How can a small protein grip a surface where oily and aromatic side chains lie among flexible, positively charged ones? It has to shield nonpolar atoms from water while leaving the charges solvated or paired. That is the problem posed by this site on the target, the ATP-dependent dethiobiotin synthetase BioD from an unclassified Candidatus Hydrogenedentes bacterium.

The target sequence is: MTRNYSTKFISVVGTDTGVGKTSATRTISDHLSKLGYSVRAVKPYVSGSTFGKWEDCDLLDPLRKYRTPARYCLPLSPYGAVRKGEKLTEKKKIFNYIAKASIKVDWLVIEGIGGVMVPLEKKYLWLDFHEKYRWPAVIVGRGRLGTLNHTLLTITALKSREIPILGFILCNTDDYSFEETKENAEIIKEISSVEALGMIEYNASDWKKAWLRGINWKRMEKYFEAS

The starting binder, a helical miniprotein of 91 residues, is: SLLDRLTAALENGDEDLAADLVRAALGGDGDDDDEDDLWDFLLRFFDPQQAMVYYAALQNGEYAEVVQDLQQARNRLFGGDDDDDDRRRRR

A model of the two together, with the target as the first chain:
């Protein structure tokens, strides 16, 4: 439509902190832009400031047009920080932020915080946002041993709320065996019927190259075309 | 209620009244209950992703534009004047 009310959404969720959500968000957003779509990437929650800065925000929004509304200084979950005296950013403000960011773009890519069960308020999880708004999810997990449990738990939580799952990406954040990561992805697919959208080999010197090579773009692009 | 008045306005094709009702619900006299009702109203016609985009457009003052799309969606869903018995008979 000429008024641009047909924005599509991707929510990048993690099995945990530090699994590669920001790299996934940036890589997906850059690829959508290369395909000719207008794309906006946002991060509604950040925690754990370093010298008053949140690095993920600088990578996603260098022009500061959609500045993260929930900025917690302590390296805790949002509700954990609130329990330590930080001011709660209420979920209504987060909704308004995401809604404003969704206007007049083809795609909105939302980067989550921690895992899907992270508490944002006393009785409100990141998963509860996904249940209400039904953003299709891309799950990011580590490649190493333990990911079967963490990734399947995440898939189960999303499925129990009927949240659409586009697939999962396993990311090696260290020298863990890439062959074992591929085996883990096959097992997750067999048990859950959720497709692997990528398996990212560790590359400390050039993470962008590793992500570009590791994503199955043919599979990922089915969602872009079907939507 | 807001939901009943919006429903009636769209049933009558009265897009100007529907736009006025939405503006009042989001404007200075609206409250949180009116905003929640508006969200629930959008969900009658649109999936949650599209409803979020329409809700944001309404907050941005695009009342007539969104109401036009609401009217079109209502007409597609109900054929303008269908009753419930006709829908049940389609099996």
């Amino acid at each position: 439509m000429t008024r641009n009310y047909s924005t599509k959404f991707i929510s990048v969720v993690g099995t945990d902190t530090g699994v590669g959500k920001t790299s996934a968000t940036r890589t997906i957003s850059d690829h959508l832009s290369k395909l000719g779509y207008s794309v906006r990437a946002v991060k509604p929650y950040v925690s754990g400031s370093t010298f008053g800065k949140w690095e993920d925000c600088d990578l996603l929004d260098p022009l500061r047009k959609y500045r993260t509304p929930a900025r917690y200084c302590l390296p805790l979950s949002p509700y954990g920080a609130v329990r330590k005296g930080e001011k709660l950013t209420e979920k209504k403000k987060i909704f308004n932020y995401i809604a404003k960011a969704s206007i007049k773009v083809d795609w909105l890519v939302i980067e989550g915080i921690g895992g899907v069960m992270v508490p944002l308020e006393k009785k409100y999880l990141w998963l509860d946002f996904h249940e209400k708004y039904r953003w299709p999810a891309v799950i990011v997990g580590r490649g190493r041993l333990g990911t079967l449990n963490h990734t399947l738990l995440t898939i189960t939580a999303l499925k129990s709320r009927e949240i659409p799952i586009l697939g999962f990406i396993l990311c090696n954040t260290d020298d863990y065996s890439f062959e074992e990561t591929k085996e883990n992805a096959e097992i997750i697919k067999e048990i859950s019927s959720v497709e692997a959208l990528g398996m990212i080999e560790y590359n400390a010197s050039d993470w962008k190259k590793a992500w570009l090579r590791g994503i199955n773009w043919k599979r990922m692009e089915k969602y872009f075309e079907a939507s | 209620s807001l939901l009943d008045r919006l429903t009636a306005a769209l049933e009558n094709g009265d897009e100007d009244l529907a736009a006025d009702l939405v503006r009042a619900a989001l404007g200075g006299d609206g409250d949180d209950d009116d905003e929640d009702d508006l969200w629930d109203f959008l969900l009658r016609f649109f999936d949650p992703q599209q409803a979020m985009v329409y809700y944001a457009a309404l907050q941005n003052g695009e009342y007539a534009e969104v109401v036009q799309d609401l009217q079109q969606a209502r007409n597609r869903l109900f054929g303008g004047d269908d009753d419930d018995d006709d829908r049940r008979r389609r099996r």

Every structure and outcome here reflects a computed view of the interface, not a laboratory measurement. In the starting model, the binder's fourth helix lies across the site, flanked by its third and fifth helices. Replacements are always in the binder, and each candidate is compared with the parent sequence, meaning the best design so far.

Should a candidate with Asp32 to Glu, Ala56 to Met, Gln59 to Tyr and Asn60 to Trp bind worse than the parent sequence? Yes, it is predicted to be far worse. In the parent, Asp32 forms a salt bridge with target Lys92, Gln59 hydrogen-bonds to target Asn96, Ala56 rests against target Ala99 and Ile103, and Asn60 grazes that isoleucine. The candidate has no reliable placement. Bulkier side chains may hold the fourth helix off the surface, though no single replacement can be blamed.

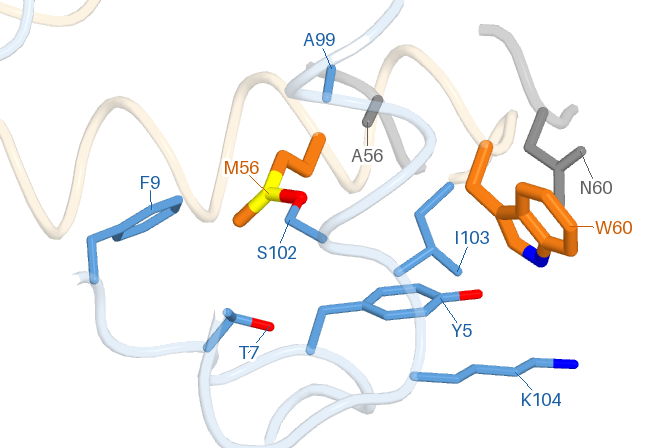
Ala56 to Met and Asn60 to Trp are shown near target Ala99, Ser102 and Ile103, with old side chains gray, new ones orange and target residues blue. In every panel, a dashed line is a polar contact in that particular model; only those that persist from model to model count as bonds in the text.

Would Gln68 to Arg be expected to raise or lower binding? Neither; it would likely stay about the same, and the parent stands. On the fifth helix, Gln68 hydrogen-bonds to target Arg3, whereas arginine finds no lasting partner. That bond seems to be worth little, perhaps because water can replace it.

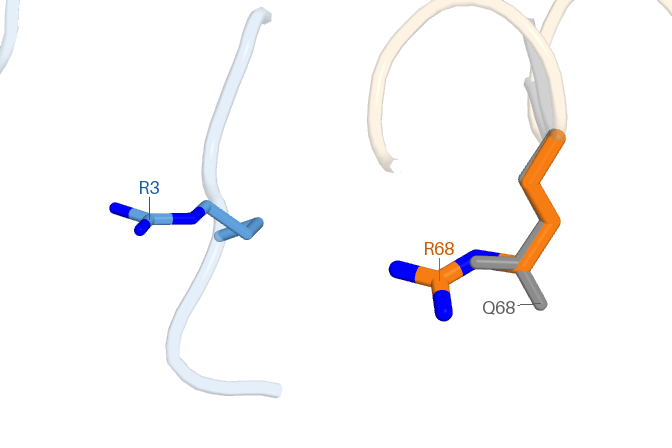
Gln68 to Arg is shown with target Arg3.

Is a candidate with Asn60 to Glu predicted to bind better or worse? Better, and it becomes the parent sequence. Where asparagine only brushes target Ile103, glutamate settles against it. Its extra methylene group plausibly supplies the reach from the fourth helix, and its negative charge may suit the target's nearby lysines.

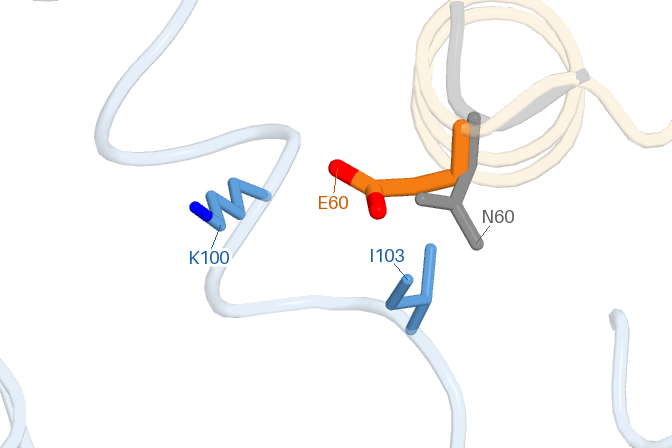
Asn60 to Glu is shown with target Lys100 and Ile103.

Is Met52 to Leu harmful or helpful to the modelled complex? Harmful, so methionine stays. From the fourth helix, Met52 reaches into a target pocket lined by Phe9, Phe95, Ile98, Ala99, Tyr133 and Trp135. Leucine loses touch with target Ile98, Tyr133 and Trp135. Both side chains are hydrophobic, so the difference probably lies in shape: methionine is longer, unbranched and more flexible.

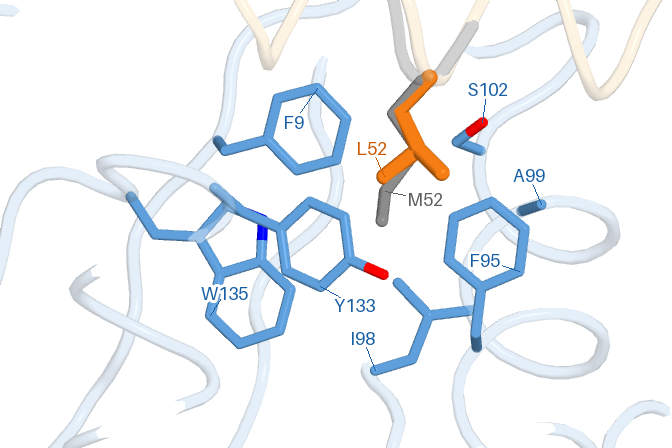
Met52 to Leu is shown among target Phe9, Phe95, Ile98, Ala99, Tyr133 and Trp135.

Should Gln50 to Asn, Met52 to Ile, Ala56 to Asn and Gln68 to Asn together weaken binding? Yes, the prediction is much worse, with no dependable bound arrangement. The parent's Gln50 and Gln68 only skim target Tyr5 and Arg3, so suspicion falls on the other replacements. Branched isoleucine may fill the methionine pocket poorly, and asparagine brings a polar amide to a nonpolar contact.

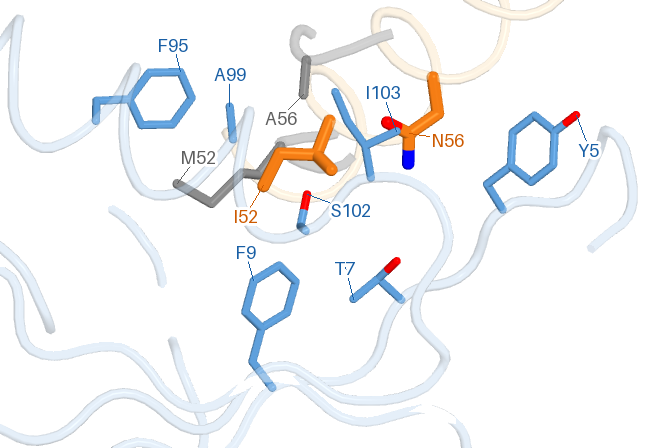
Met52 to Ile and Ala56 to Asn appear with target Phe9, Phe95, Ala99 and Ile103.

Would Pro48 to Leu, Glu65 to Asp and Asp69 to Tyr raise or lower predicted binding? Lower it sharply. In the parent, Pro48 on the fourth helix lies against target Tyr133 and Arg134, while Glu65 and Asp69 on the fifth engage target Arg3, the latter through a salt bridge. The candidate cannot be placed with confidence. Losing the compact proline ring, the charge pair or both could account for this.

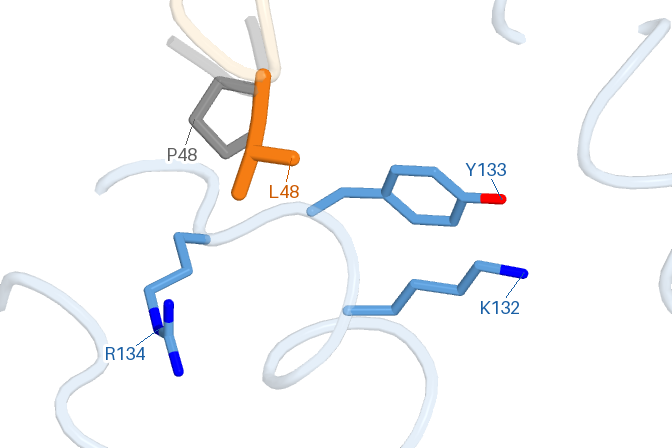
Pro48 to Leu appears with target Lys132, Tyr133 and Arg134.

Does Gln49 to Tyr make computed binding better or worse? Far worse. On the fourth helix, Gln49 leans on target Phe9 and Pro136 and hydrogen-bonds to the backbone of target Arg134. With tyrosine, no trustworthy complex emerges. A large, rigid ring probably cannot reproduce the slender amide's fit and bonding geometry.

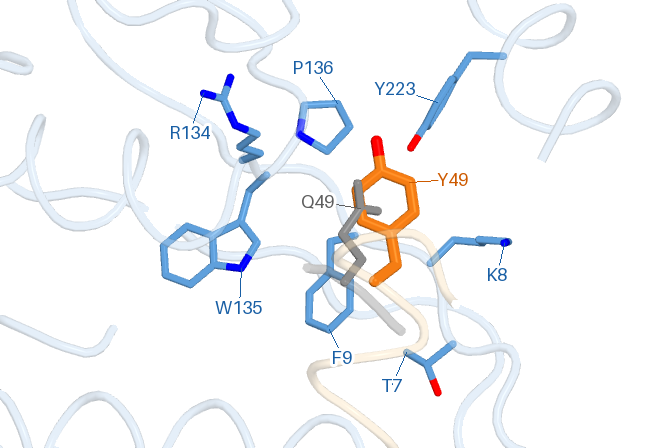
Gln49 to Tyr appears with target Phe9, Arg134, Trp135 and Pro136.

Are Val53 to Leu, Ala56 to Thr and Gln68 to Met harmful or helpful together? Very harmful in the prediction, which leaves the binder's position uncertain. The parent's Val53 fits against target Tyr5 and Phe9, and Ala56 sits a helical turn away against target Ala99 and Ile103. Enlarging both may crowd a close-fitting face. Gln68, which hardly reaches target Arg3, is a less likely cause.

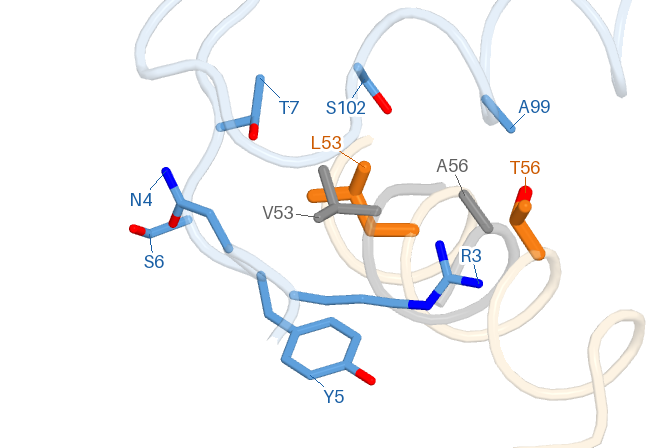
Val53 to Leu and Ala56 to Thr are drawn with target Tyr5, Thr7, Ala99 and Ser102.

Should a candidate with Val66 to Ser bind worse than the parent sequence? Yes, it is expected to. Either residue on the fifth helix only grazes target Tyr5, so the direct contact does not explain the drop. Elsewhere, binder Gln49 leaves target Pro136, and binder Glu62 gains a salt bridge with target Lys104. Valine may help support the binder's own fold.

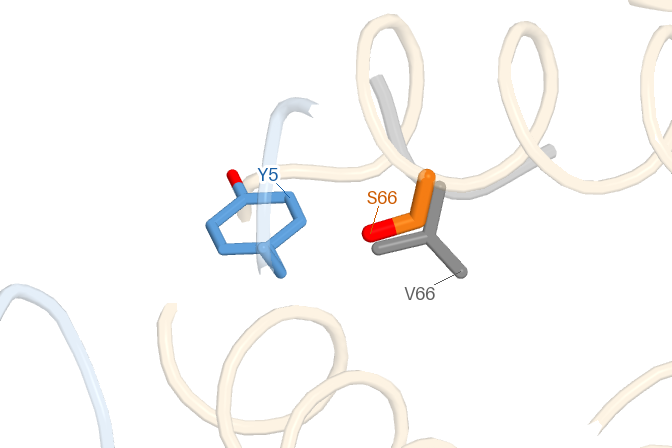
Val66 to Ser is drawn with target Tyr5.

Would Glu35 to Ala be expected to raise or lower binding? Neither, most likely, and the parent is retained. Alanine removes a salt bridge from the third helix to target Lys92 and makes no steady contact itself. Surface charge pairs often barely repay the cost of shedding water, which may be the case here.

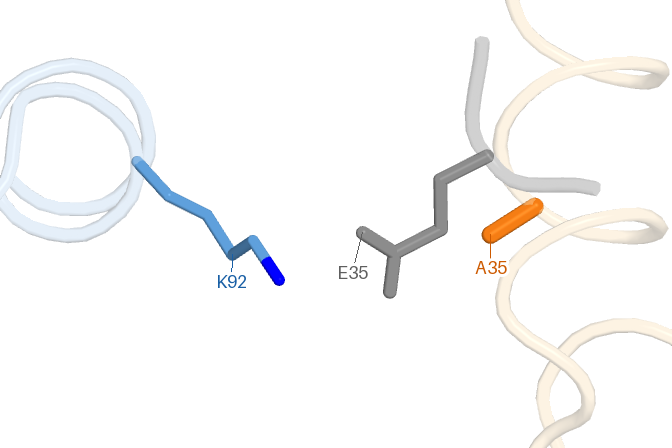
Glu35 to Ala is drawn with target Lys92.

Is Asp32 to Glu alone better or worse for predicted binding? It is about the same, so aspartate remains. This third-helix residue's salt bridge to target Lys92 fades to a glancing contact at no evident cost. The earlier loss involving this replacement therefore probably depends on its companions at binder positions 56, 59 and 60.

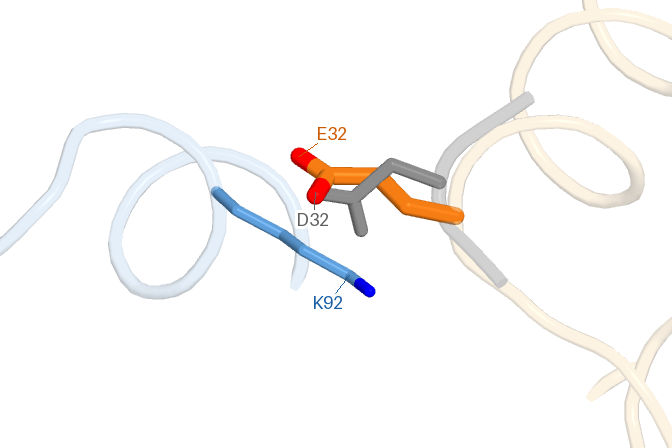
Asp32 to Glu is drawn with target Lys92.

Do Pro48 to Trp, Tyr54 to Leu, Ala57 to Gly and Glu65 to Tyr harm or help the modelled complex? They harm it greatly, leaving no convincing fit. Tryptophan may be too large where proline meets target Tyr133 and Arg134. The group also alters the contacts of binder Tyr54 and Ala57 with target Tyr5, and of binder Glu65 with target Arg3, so the cause is unresolved.

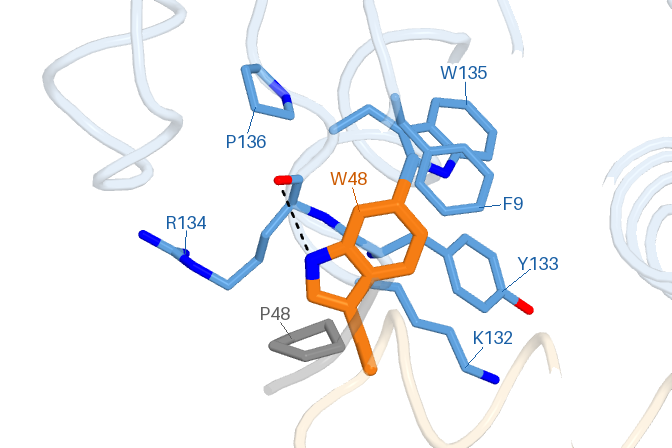
Pro48 to Trp is shown beside target Lys132, Tyr133, Arg134 and Trp135.

Should Glu35 to Asp, Pro48 to Ala and Val66 to Asp weaken binding? Yes, the predicted loss is large, and the binder finds no reliable seat. Glu35's bridge to target Lys92 already appears dispensable. Likelier causes are the loss of proline's fit against target Tyr133 and Arg134, or a charge at binder position 66, where even serine is unfavorable.

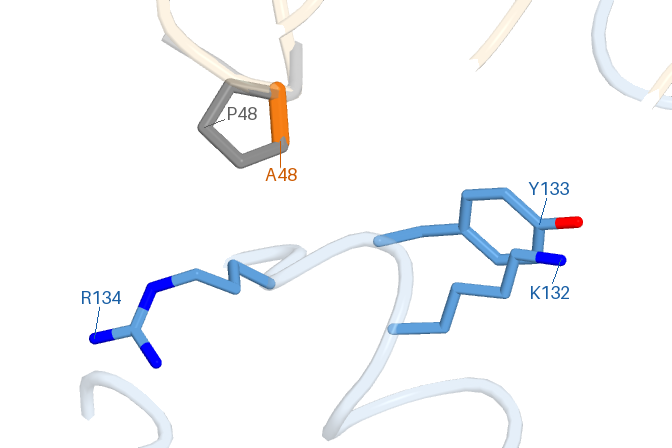
Pro48 to Ala is shown beside target Lys132, Tyr133 and Arg134.

Would Gln49 to Glu, Tyr54 to Glu, Tyr55 to Ser and Glu60 to Pro raise or lower computed binding? Lower it greatly, with no clear bound geometry. Any of these fourth-helix replacements could contribute. Charged glutamate cannot donate a hydrogen bond to target Arg134's backbone as glutamine can, and the rings that meet target Tyr5 and Phe95 disappear. Proline may also distort the helix beside target Ile103.

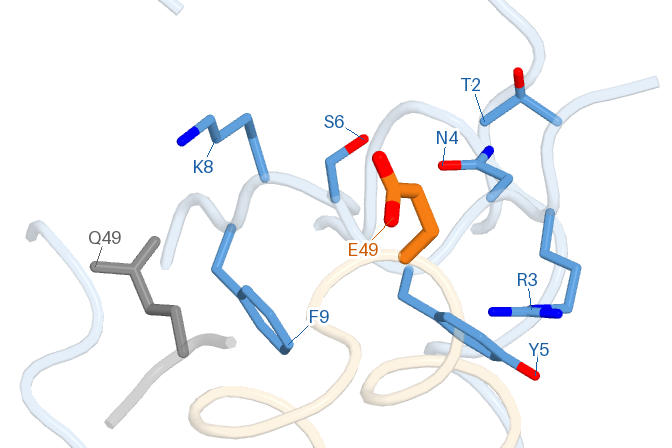
Gln49 to Glu is shown with the candidate laid onto the earlier design's pose, alongside target Arg3, Tyr5, Lys8 and Phe9.

Is a candidate with Glu35 to Phe, Trp39 to Phe and Gln50 to Arg predicted to bind better or worse? Better, and all three pass into the parent sequence. Phe35 trades the salt bridge for packing against target Lys92 and Phe95, while Phe39 keeps tryptophan's contacts with target Phe95 and Tyr133. Where glutamine scarcely meets the target, Arg50 hydrogen-bonds to the backbone of target Tyr5 and Thr7 and lies against target Ser6. Binder Gln49 loses contact with target Pro136. Wider nonpolar coverage and the new bonds are both plausible gains, but their effects cannot be separated.

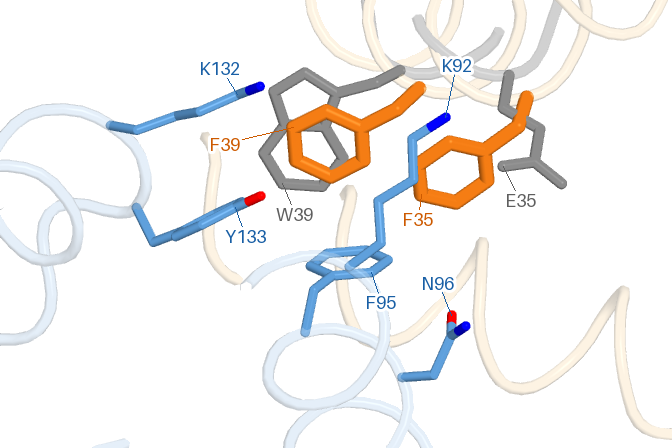
Trp39 to Phe and Glu35 to Phe appear with target Lys92, Phe95, Lys132 and Tyr133.

Are Ala24 to Glu, Ala56 to Gly, Gln72 to Asp and Arg74 to His harmful or helpful? Helpful, by the prediction, and all are carried forward. Of these positions only 56 meets the target: alanine presses on target Ala99, whereas glycine lightly touches target Ala99, Lys100 and Ile103. Binder Asp69 regains its salt bridge with target Arg3, while binder Arg50 loses its contacts with target Ser6 and Thr7. These shifts do not clearly explain the gain, although added negative charge might suit this basic site.

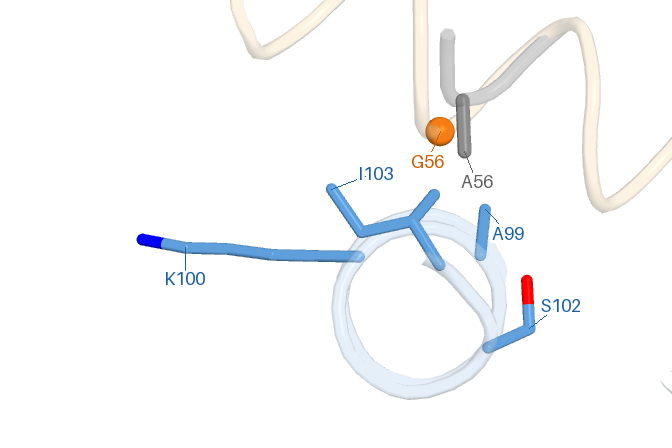
Ala56 to Gly appears with target Ala99, Lys100, Ser102 and Ile103.

Should a candidate with Leu26 to Phe bind worse than the parent sequence? No, it is expected to bind about equally, and leucine stays. Neither residue on the second helix holds a contact with the target, which probably explains the indifference. Binder Gln59 loses its hydrogen bond to target Asn96 without apparent penalty.

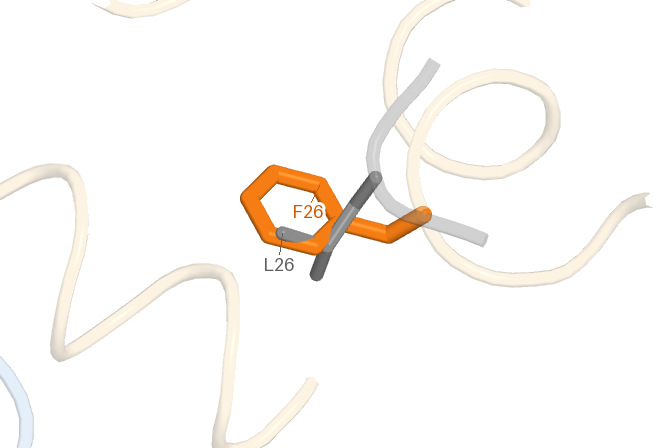
Leu26 to Phe is shown with no target residue close enough to draw.

Would Asp31 to Ile, Tyr54 to Val, Glu65 to Asp and Gln68 to Arg be expected to raise or lower binding? Lower it, so the parent stands. Binder position 31, in a loop, stays off the target, and Val54 still meets target Tyr5. However, Asp65 loses glutamate's contact with that tyrosine, binder Glu62 loses its hydrogen bond to it, and Arg68 gives up the bond to target Arg3. New contacts from binder Asp36, Arg50 and Val53 to target Lys132, Tyr5 and Ile103, respectively, do not compensate. Since Gln68 to Arg alone is neutral in an earlier parent, a looser hold on target Tyr5 is a reasonable inference.

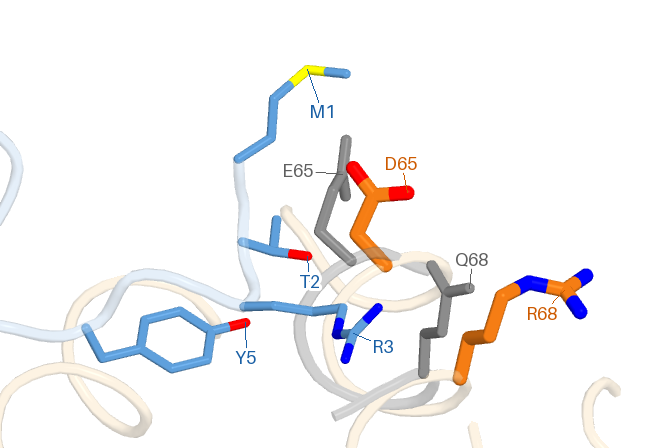
Glu65 to Asp and Gln68 to Arg are drawn with target Met1, Thr2, Arg3 and Tyr5.

The best design overall carries Ala24 to Glu, Glu35 to Phe, Trp39 to Phe, Gln50 to Arg, Ala56 to Gly, Asn60 to Glu, Gln72 to Asp and Arg74 to His. It is predicted to bind far better than the starting binder, and its interface is modelled with confidence.

Its sequence is: SLLDRLTAALENGDEDLAADLVREALGGDGDDDDFDDLFDFLLRFFDPQRAMVYYGALQEGEYAEVVQDLQDAHNRLFGGDDDDDDRRRRR

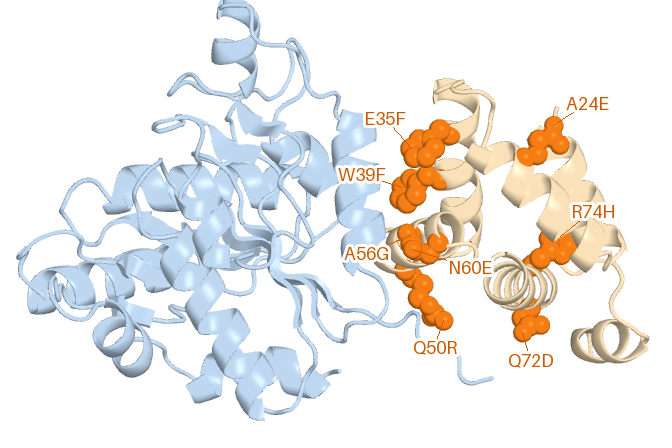
The whole final complex shows the target in pale blue and the binder in pale orange, with side chains that differ from the start as orange spheres.

Against this target, the predictions favor a closely fitted fourth helix. The clearest evidence supports flexible Met52 in the pocket between target Phe9, Phe95 and Trp135, Gln49 bonding to target Arg134's backbone, and Glu60 reaching target Ile103. Binder Val66 is also preferred to serine despite its slight contact.

Grouped replacements give more tentative guidance. On the binder, they favor compact Pro48 and Val53, glycine or alanine at 56, phenylalanines at 35 and 39 around target Phe95, and Arg50, Tyr54 and Glu65 around target Tyr5. The salt bridges to target Lys92 and binder Gln68's bond to target Arg3 appear individually expendable. The predictions argue against branching at binder position 52, a bulky ring at 49, larger side chains at 56, polar ones at 66, and giving up the proline at 48.